# Mutating a nanobody against a Symbiobacterium flagellar protein

Target, a flagellar protein from Symbiobacterium: MSASALLREMIELTRLQVQRVIQRDHQGLLEGSRQQEALLKALQEAEIDGSPEKMRAIYEELEREKVKLQSLLEAESQRVDFLMRLLLGGPELNSVGYPSTVTKRAGGRMLNKKT

Starting nanobody, numbered sequentially along its chain: QVQLVESGGGLVQAGGSLRLSCAASGSNFSAYFMGWYRQAPGKQREVVATSLRETFAIYADSVKGRFTISRDNDKNTVDLQMNNLKPEDTADYYCRADRATDSYTLYDYWGQGTQVTVSS

Folding the sequences together gives this model.
């Protein structure tokens, strides 16, 4: 396969990985990571095709998808860390979390929610 | 919409061969990643082989050198040639088609499966 074809496959695979993060599909993320590694290995031996402009456009598209994936992975990691702190944290987190000047909340209504 | 129908499963002795076939109906088959998955009783479903859109093939370590995935975008088929079968290959085998767009729409389809039994 040519380099441009492999890079386009990487773009599509990275889009799948974005969806797998959103859906919390951990098994799909593991298999997708192995697929990404296989594509990277193939790229090392690939025949470079197309103009520098074409290749740059493909790399830029791939980079956009990688940034989306990284941002979602970071957000998911932060969510898990937050939940673990709530579940495992104690009074220590509560004593650290407020600024020294505590402002009473403005008198917005507290809505009772029925279950 | 994509519909997937697997065929070719059955009973085979260890060391034997089988060829599974997956026929896809619907539009835009060439845009999908195609794969074969398997699930043995009491185990999680696992990937066996994947064919990316341009026929780039990726295999699970347990099947490398024994199994070959092949894809025909003109016939809308993906096949799995299984050679040197082992009892641990006994499972239900499933065909999958998946694709995500740049607008984050996921298309993910599964066949109903075909049973492979490898006797010792």
């Amino acid at each position: 396969m040519s380099a441009s074809a492999l890079l386009r496959e990487m773009i599509e695979l990275t889009r799948l990985q974005v969806q797998r993060v959103i859906q919390r599909d951990h098994q799909g993320l593991l298999e997708g990571s192995r697929q990404q590694e296989a594509l990277l290995k193939a790229l090392q031996e690939a025949e470079i095709d197309g103009s520098p402009e074409k290749m740059r456009a493909i790399y830029e598209e791939l980079e956009r998808e990688k940034v989306k994936l990284q941002s979602l992975l970071e957000a998911e990691s932060q969510r898990v860390d937050f939940l673990m702190r709530l579940l495992l944290g104690g009074p220590e987190l509560n004593s650290v979390g407020y600024p020294s000047t505590v402002t009473k909340r403005a008198g917005g209504r507290m809505l009772n929610k029925k279950t | 919409q994509v519909q997937l129908v697997e065929s070719g499963g059955g009973l085979v002795q260890a060391g034997g061969s089988l060829r599974l076939s997956c026929a896809a109906s619907g539009s835009n088959f060439s845009a999908y990643f195609m794969g074969w998955y398997r699930q043995a009783p009491g185990k999680q479903r696992e990937v066996v082989a994947t064919s990316l859109r341009e026929t780039f093939a990726i295999y699970a370590d347990s099947v490398k050198g024994r199994f070959t995935i092949s894809r025909d975008n003109d016939k809308n088929t993906v096949d799995l040639q299984m050679n040197n079968l082992k009892p641990e290959d006994t499972a239900d085998y499933y065909c999958r088609a998946d694709r995500a767009t740049d607008s984050y729409t996921l298309y993910d389809y599964w066949g109903q499966g075909t049973q492979v039994t490898v006797s010792s």

Every structure here is predicted, and every statement about binding is inferred from those structures, with nothing measured.

## CDR2 and the neighboring loops

Step 1. What does L52→R/I58→E/L106→S do to the starting nanobody?

Prediction: It ranks far lower, with no reliable pose. In the parent, L52 lies against target E9 and L39, I58 against Q35 and A38, and L106 against Q19. Making all three charged or polar probably sacrifices useful nonpolar packing.

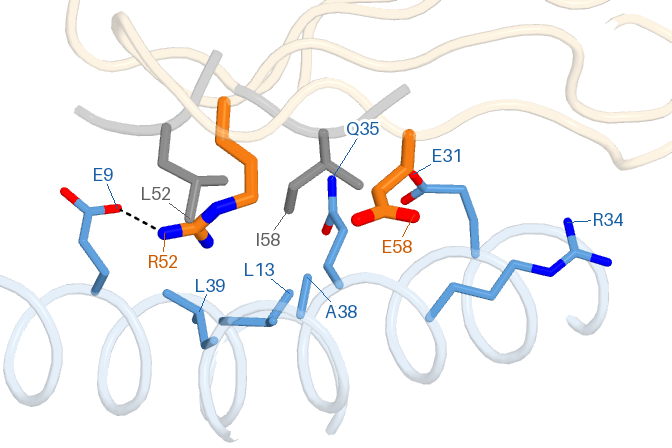
L52→R and I58→E near target E9, Q35, A38 and L39, with old side chains gray, new ones orange and target residues blue. Only one of the repeated predictions is pictured each time, with dashes for its possible hydrogen bonds; the description keeps to bonds found in a majority of the models.

Step 2. How does F33→N/F56→H/D102→I fare?

Prediction: The calculation strongly disfavors it and cannot place it confidently. The parent's F33 covers target E12, L13 and L16, while F56 spans M1, L6, A38, L39 and A42. Polar replacements may suit these mostly greasy patches poorly. D102 only grazes target R15.

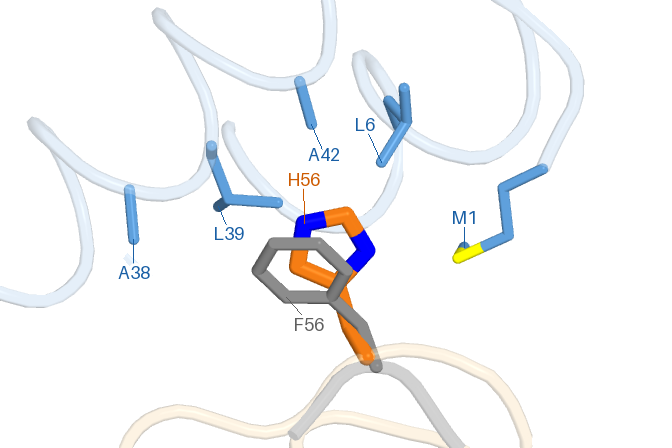
F56→H, laid onto the parent's pose, with target M1, L6, A38, L39 and A42.

Step 3. What comes of R53→L/D98→N/T105→P?

Prediction: This variant is far inferior by the score, and its pose is uncertain. The parent has salt bridges from R53 to target E9 and from D98 to target R20, and neutral side chains can keep neither. Proline also constrains CDR3 at a position that scarcely reaches target Q19.

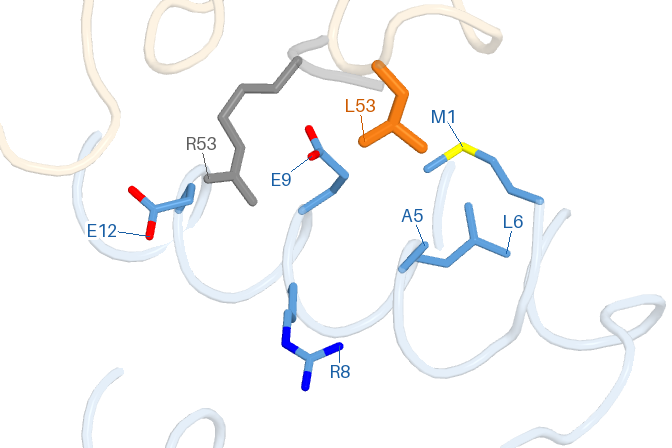
R53→L, laid onto the parent's pose, near target R8, E9 and E12.

Step 4. What happens with the aromatic set F33→Y/R53→F/E54→Y/A100→F?

Prediction: It ranks far lower, without a dependable pose. Removing E54 ends a like-charge approach to target E9, but removing R53 gives up the salt bridge to it. The new rings may also crowd the surface, especially where little A100 sits against target R15 and L16.

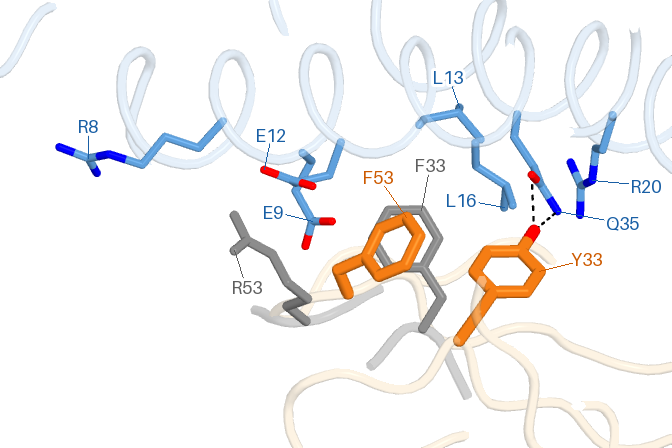
R53→F and F33→Y with target E9, E12, L13 and L16.

Step 5. And R53→E/D98→S?

Prediction: Strongly disfavored by the calculation, the pair yields no trustworthy pose. In the parent's arrangement, E53 would face the target's acidic E9 and E12, and S98 would offer R20 no countercharge. The starting design remains the parent.

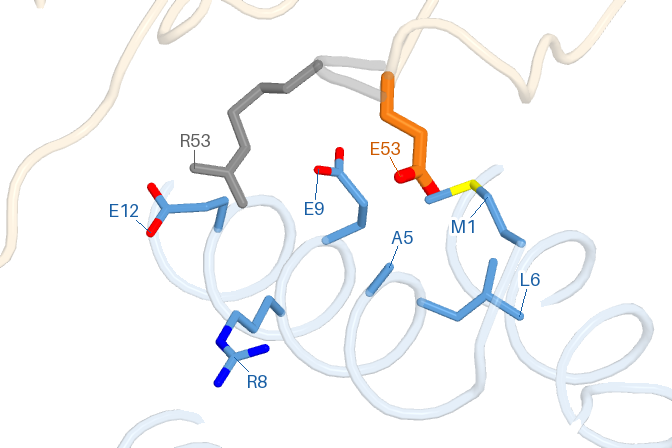
R53→E, laid onto the parent's pose, beside target E9 and E12.

Step 6. Where does E54→M/D98→H land?

Prediction: It ranks higher and becomes the parent. E54 sat close to the like-charged target E9, whereas neutral M54 packs against A5. H98 keeps the contact with target L16 but loses the R20 salt bridge, and binder Y104 loses its hydrogen bond to K68. Relief of repulsion at 54 may outweigh those losses, though neither mutation is tested alone.

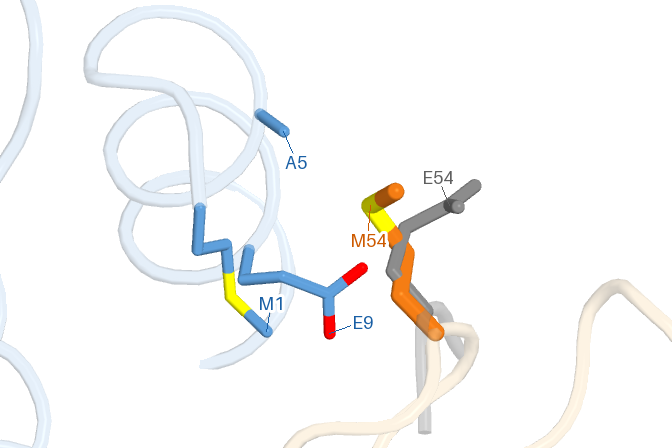
E54→M with target M1, A5 and E9.

Step 7. What is the effect of F56→I/H98→E/D102→G?

Prediction: The result is far superior by the score, and all three mutations carry forward. E98 still rests on target L16 and restores the R20 salt bridge, despite lying near acidic D25. Binder R96 now pairs with D25 and no longer sits close to R20.

Meanwhile, I56 retains only target M1 from phenylalanine's broad patch, and G102 largely lets go of R15. Better charge pairing is a plausible source of the gain, but the credit belongs to the set.

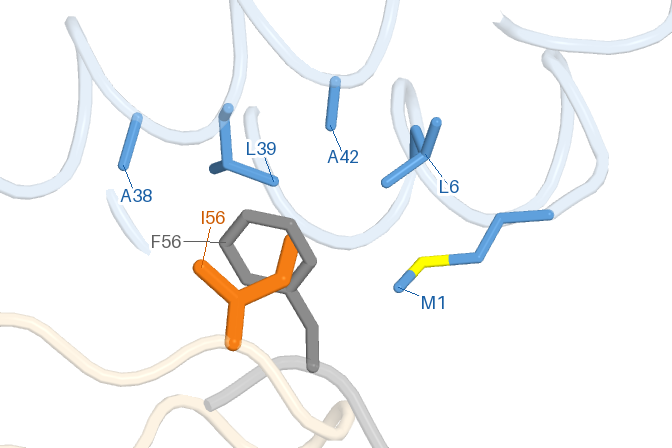
F56→I with target M1, L6, A38, L39 and A42.

## Contacts with the target's N-terminal helix

Step 8. What follows from M54→N/I56→T/I58→Q/Y104→S?

Prediction: The variant ranks far lower. In the current parent, M54 packs against target M1, A5, L6 and E9, but N54 only brushes M1 and E9. Binder T56 and S104 make no lasting contact, Q58 keeps Q35 while losing R34 and A38, and R53 switches its salt bridge from E9 to E12. The polar replacements appear to strip away too much packing.

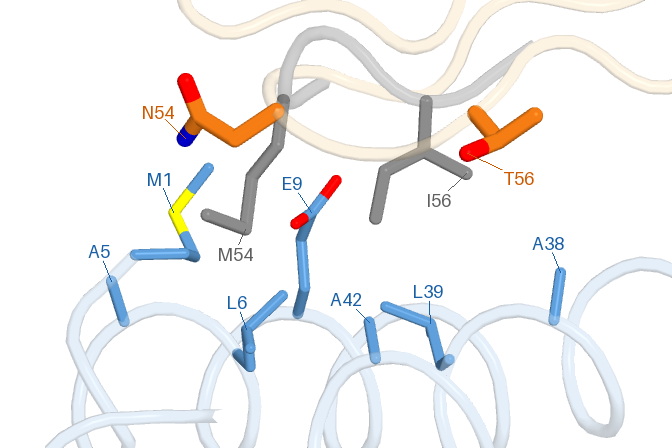
M54→N and I56→T near target M1, A5, L6 and E9.

Step 9. How does R53→N/R96→Q compare?

Prediction: The calculation disfavors it heavily and settles on no convincing pose. The parent's arginines pair with target E9 and D25, respectively. Amides can form hydrogen bonds but carry no charge, so losing both salt bridges is a likely explanation.

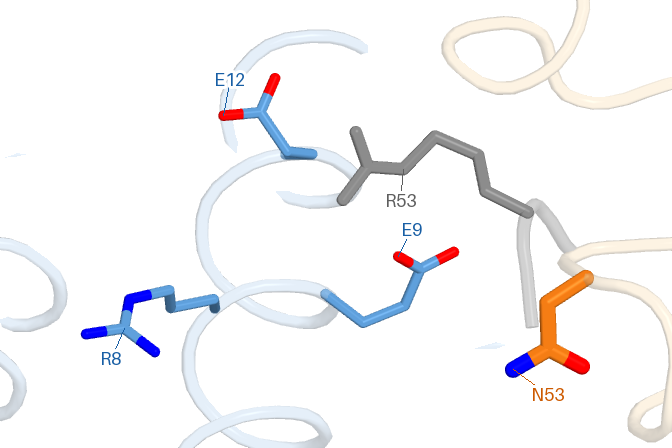
R53→N, laid onto the parent's pose, with target R8, E9 and E12.

Step 10. Does N28→I/S103→D/Y104→G change anything?

Prediction: It ranks about level with the parent, which is retained. Binder positions 28 and 103 have no persistent target contact before or after. G104 gives up tyrosine's packing on target V18 and K68 but keeps the backbone hydrogen bond to Q19, suggesting that the ring is dispensable.

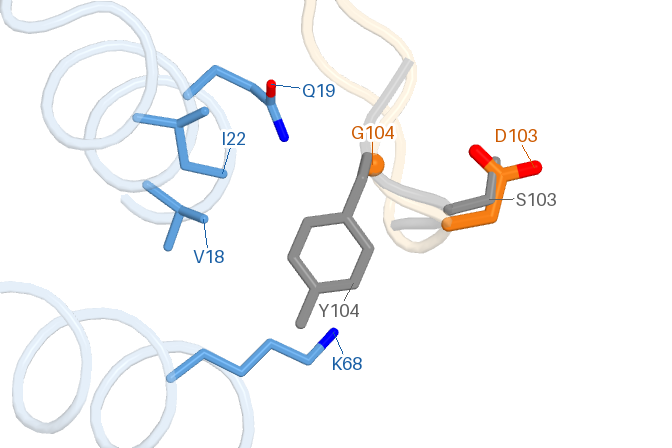
Y104→G and S103→D near target V18, Q19 and K68.

Step 11. What about L52→R/E98→Q?

Prediction: By the score, it is far inferior. R52 still touches target E9 and Q35 but loses leucine's contact with L39. Q98 stays on target L16, with only a hydrogen bond to R20 in place of the salt bridge. Either loss could matter, and binder I56 also leaves M1.

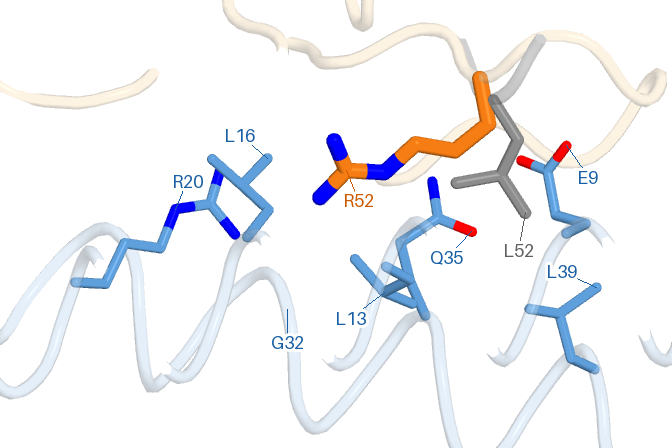
L52→R with target E9, Q35 and L39.

Step 12. Where does F33→A/R53→E/L106→F rank?

Prediction: It falls far lower, and the pose shifts. A33 hardly reaches target L16, where phenylalanine covered E12, L13 and L16. E53 keeps its backbone hydrogen bond to target E9 but loses the salt bridge and brings negative charge near E12. F106 holds Q19 and drops Q23. Lost packing and repulsion probably add together.

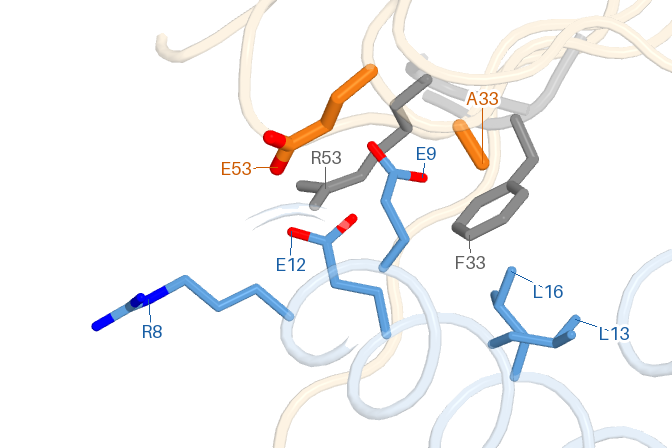
R53→E and F33→A with target E9, E12, L13 and L16.

## CDR3 and the CDR2 turn

Step 13. What does M54→A/A100→V do?

Prediction: The calculation disfavors it, though less severely than it does the step 12 variant. V100 touches the same target residues as alanine: R15, L16 and Q19. A54 trades methionine's packing for a backbone hydrogen bond to target E9, while binder L52 and R53 stop packing on E9 and the salt bridge to it disappears. This hints that M54 helps seat the loop.

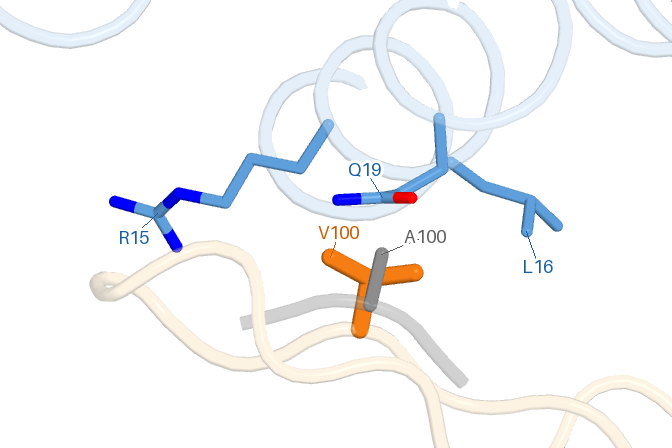
A100→V with target R15, L16 and Q19.

Step 14. How is I56→G/A100→P/G102→L/Y104→N received?

Prediction: It is far inferior by the score. G56 loses target M1, and P100 keeps R15 and L16 but loses Q19. L102 gains packing on target R15, while N104 hydrogen-bonds to Q19 without tyrosine's packing. Binder L52, M54 and I58 each shed a contact too, so a loosened CDR2 may contribute.

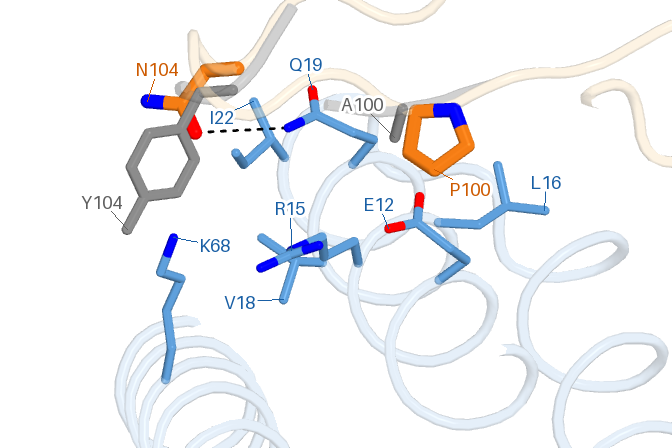
A100→P and Y104→N near target R15, L16, V18 and Q19.

Step 15. What results from F33→G/L52→F/T55→V/Y104→I?

Prediction: The design ranks far lower and has no well-defined pose. Glycine removes the ring that lay on target E12, L13 and L16, and F52 adds bulk where leucine met E9, Q35 and L39. These seem likelier causes than the mutations at T55, which just skims target M1, or at Y104, whose ring was dispensable in step 10.

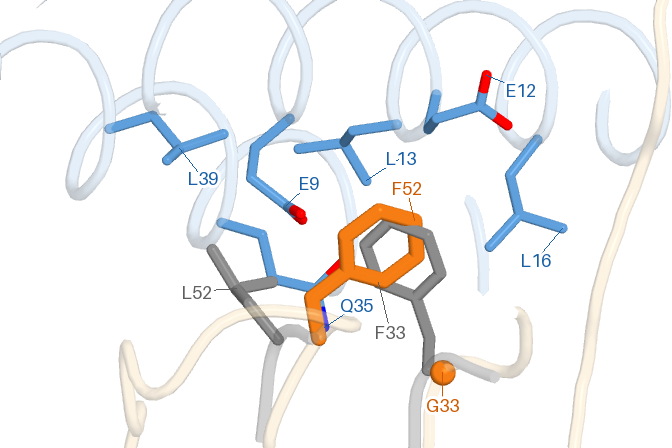
L52→F and F33→G with target E9, L13, L16, Q35 and L39.

Step 16. What happens with T55→G/G102→R/S103→D/Y104→G?

Prediction: The calculation favors it, making it the new parent. R102 packs along target R15, despite their like charges, and forms a salt bridge with E61. G104 preserves the backbone bond to target Q19, while G55 and D103 have no stable contacts.

Step 10 included the same mutations at 103 and 104 with little net effect. That points toward R102's new salt bridge, although G55 could also help by easing the CDR2 turn.

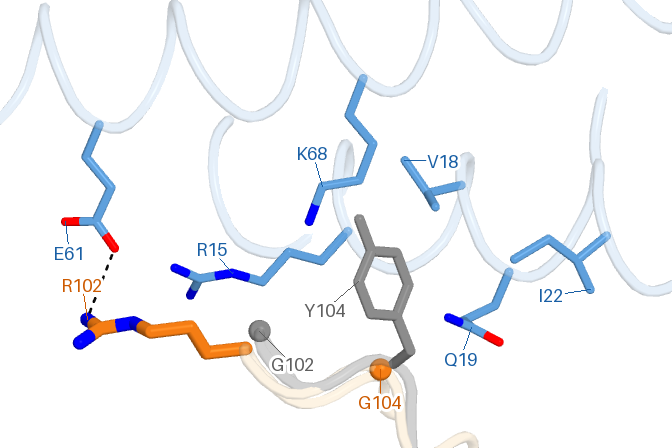
Y104→G and G102→R with target R15, Q19, E61 and K68.

Step 17. How does L52→F/R53→F/I56→F/L106→P fare?

Prediction: It ranks far lower. F52 adds target L13 to its contacts, and F56 spreads over M1, L6, E9, A38, L39 and A42. However, F53 cannot form the salt bridge to target E9, P106 loses Q19 and nearly loses Q23, and binder T50 lets go of E31. The extra aromatic packing apparently fails to make up for these losses.

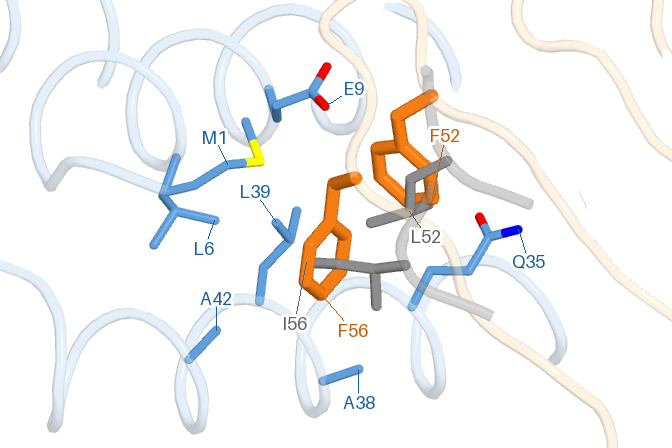
I56→F and L52→F with target M1, L6, E9, A38, L39 and A42.

## What this target wants from a binder

The best design is the one from step 16. It ranks far higher than the start, has a confidently predicted interface, and differs by E54→M/T55→G/F56→I/D98→E/D102→R/S103→D/Y104→G.

Its sequence: QVQLVESGGGLVQAGGSLRLSCAASGSNFSAYFMGWYRQAPGKQREVVATSLRMGIAIYADSVKGRFTISRDNDKNTVDLQMNNLKPEDTADYYCRAERATRDGTLYDYWGQGTQVTVSS

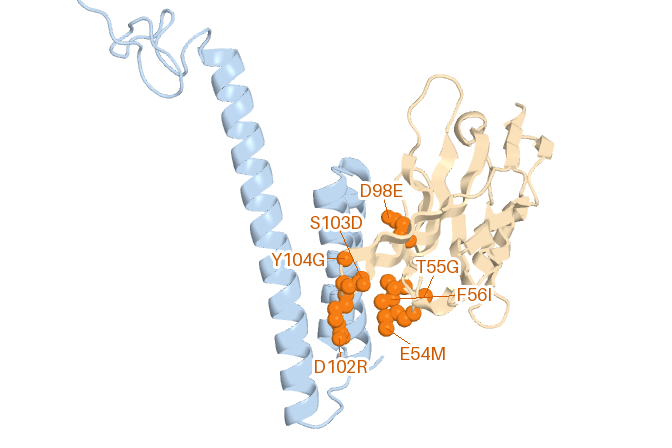
The whole final complex, with the target pale blue, the nanobody pale orange and side chains that differ from the start as orange spheres.

The predictions favor nonpolar packing along the target's helices. Binder F33 covers target L13 and L16, L52 reaches L39, and the long, neutral M54 lies across M1, A5, L6 and E9. Isoleucines at binder 56 and 58 meet target M1 and the R34, Q35 and A38 patch, respectively. Small A100 and aliphatic L106 flank target Q19, and binder T50 hydrogen-bonds to E31 and Q35.

They also favor matched charges: arginines at binder 53, 96 and 102 opposite target E9, D25 and E61, and glutamate at 98 opposite R20. Position 104 can be as small as glycine when its backbone still bonds to target Q19.

The calculations argue against acidic side chains near target E9 and E12, polar replacements across CDR2's packing positions, and adding rings at the expense of a salt bridge. Every variant that replaces binder F33, L52 or R53 ranks far lower. Because mutations always come in groups, each position's role remains an inference.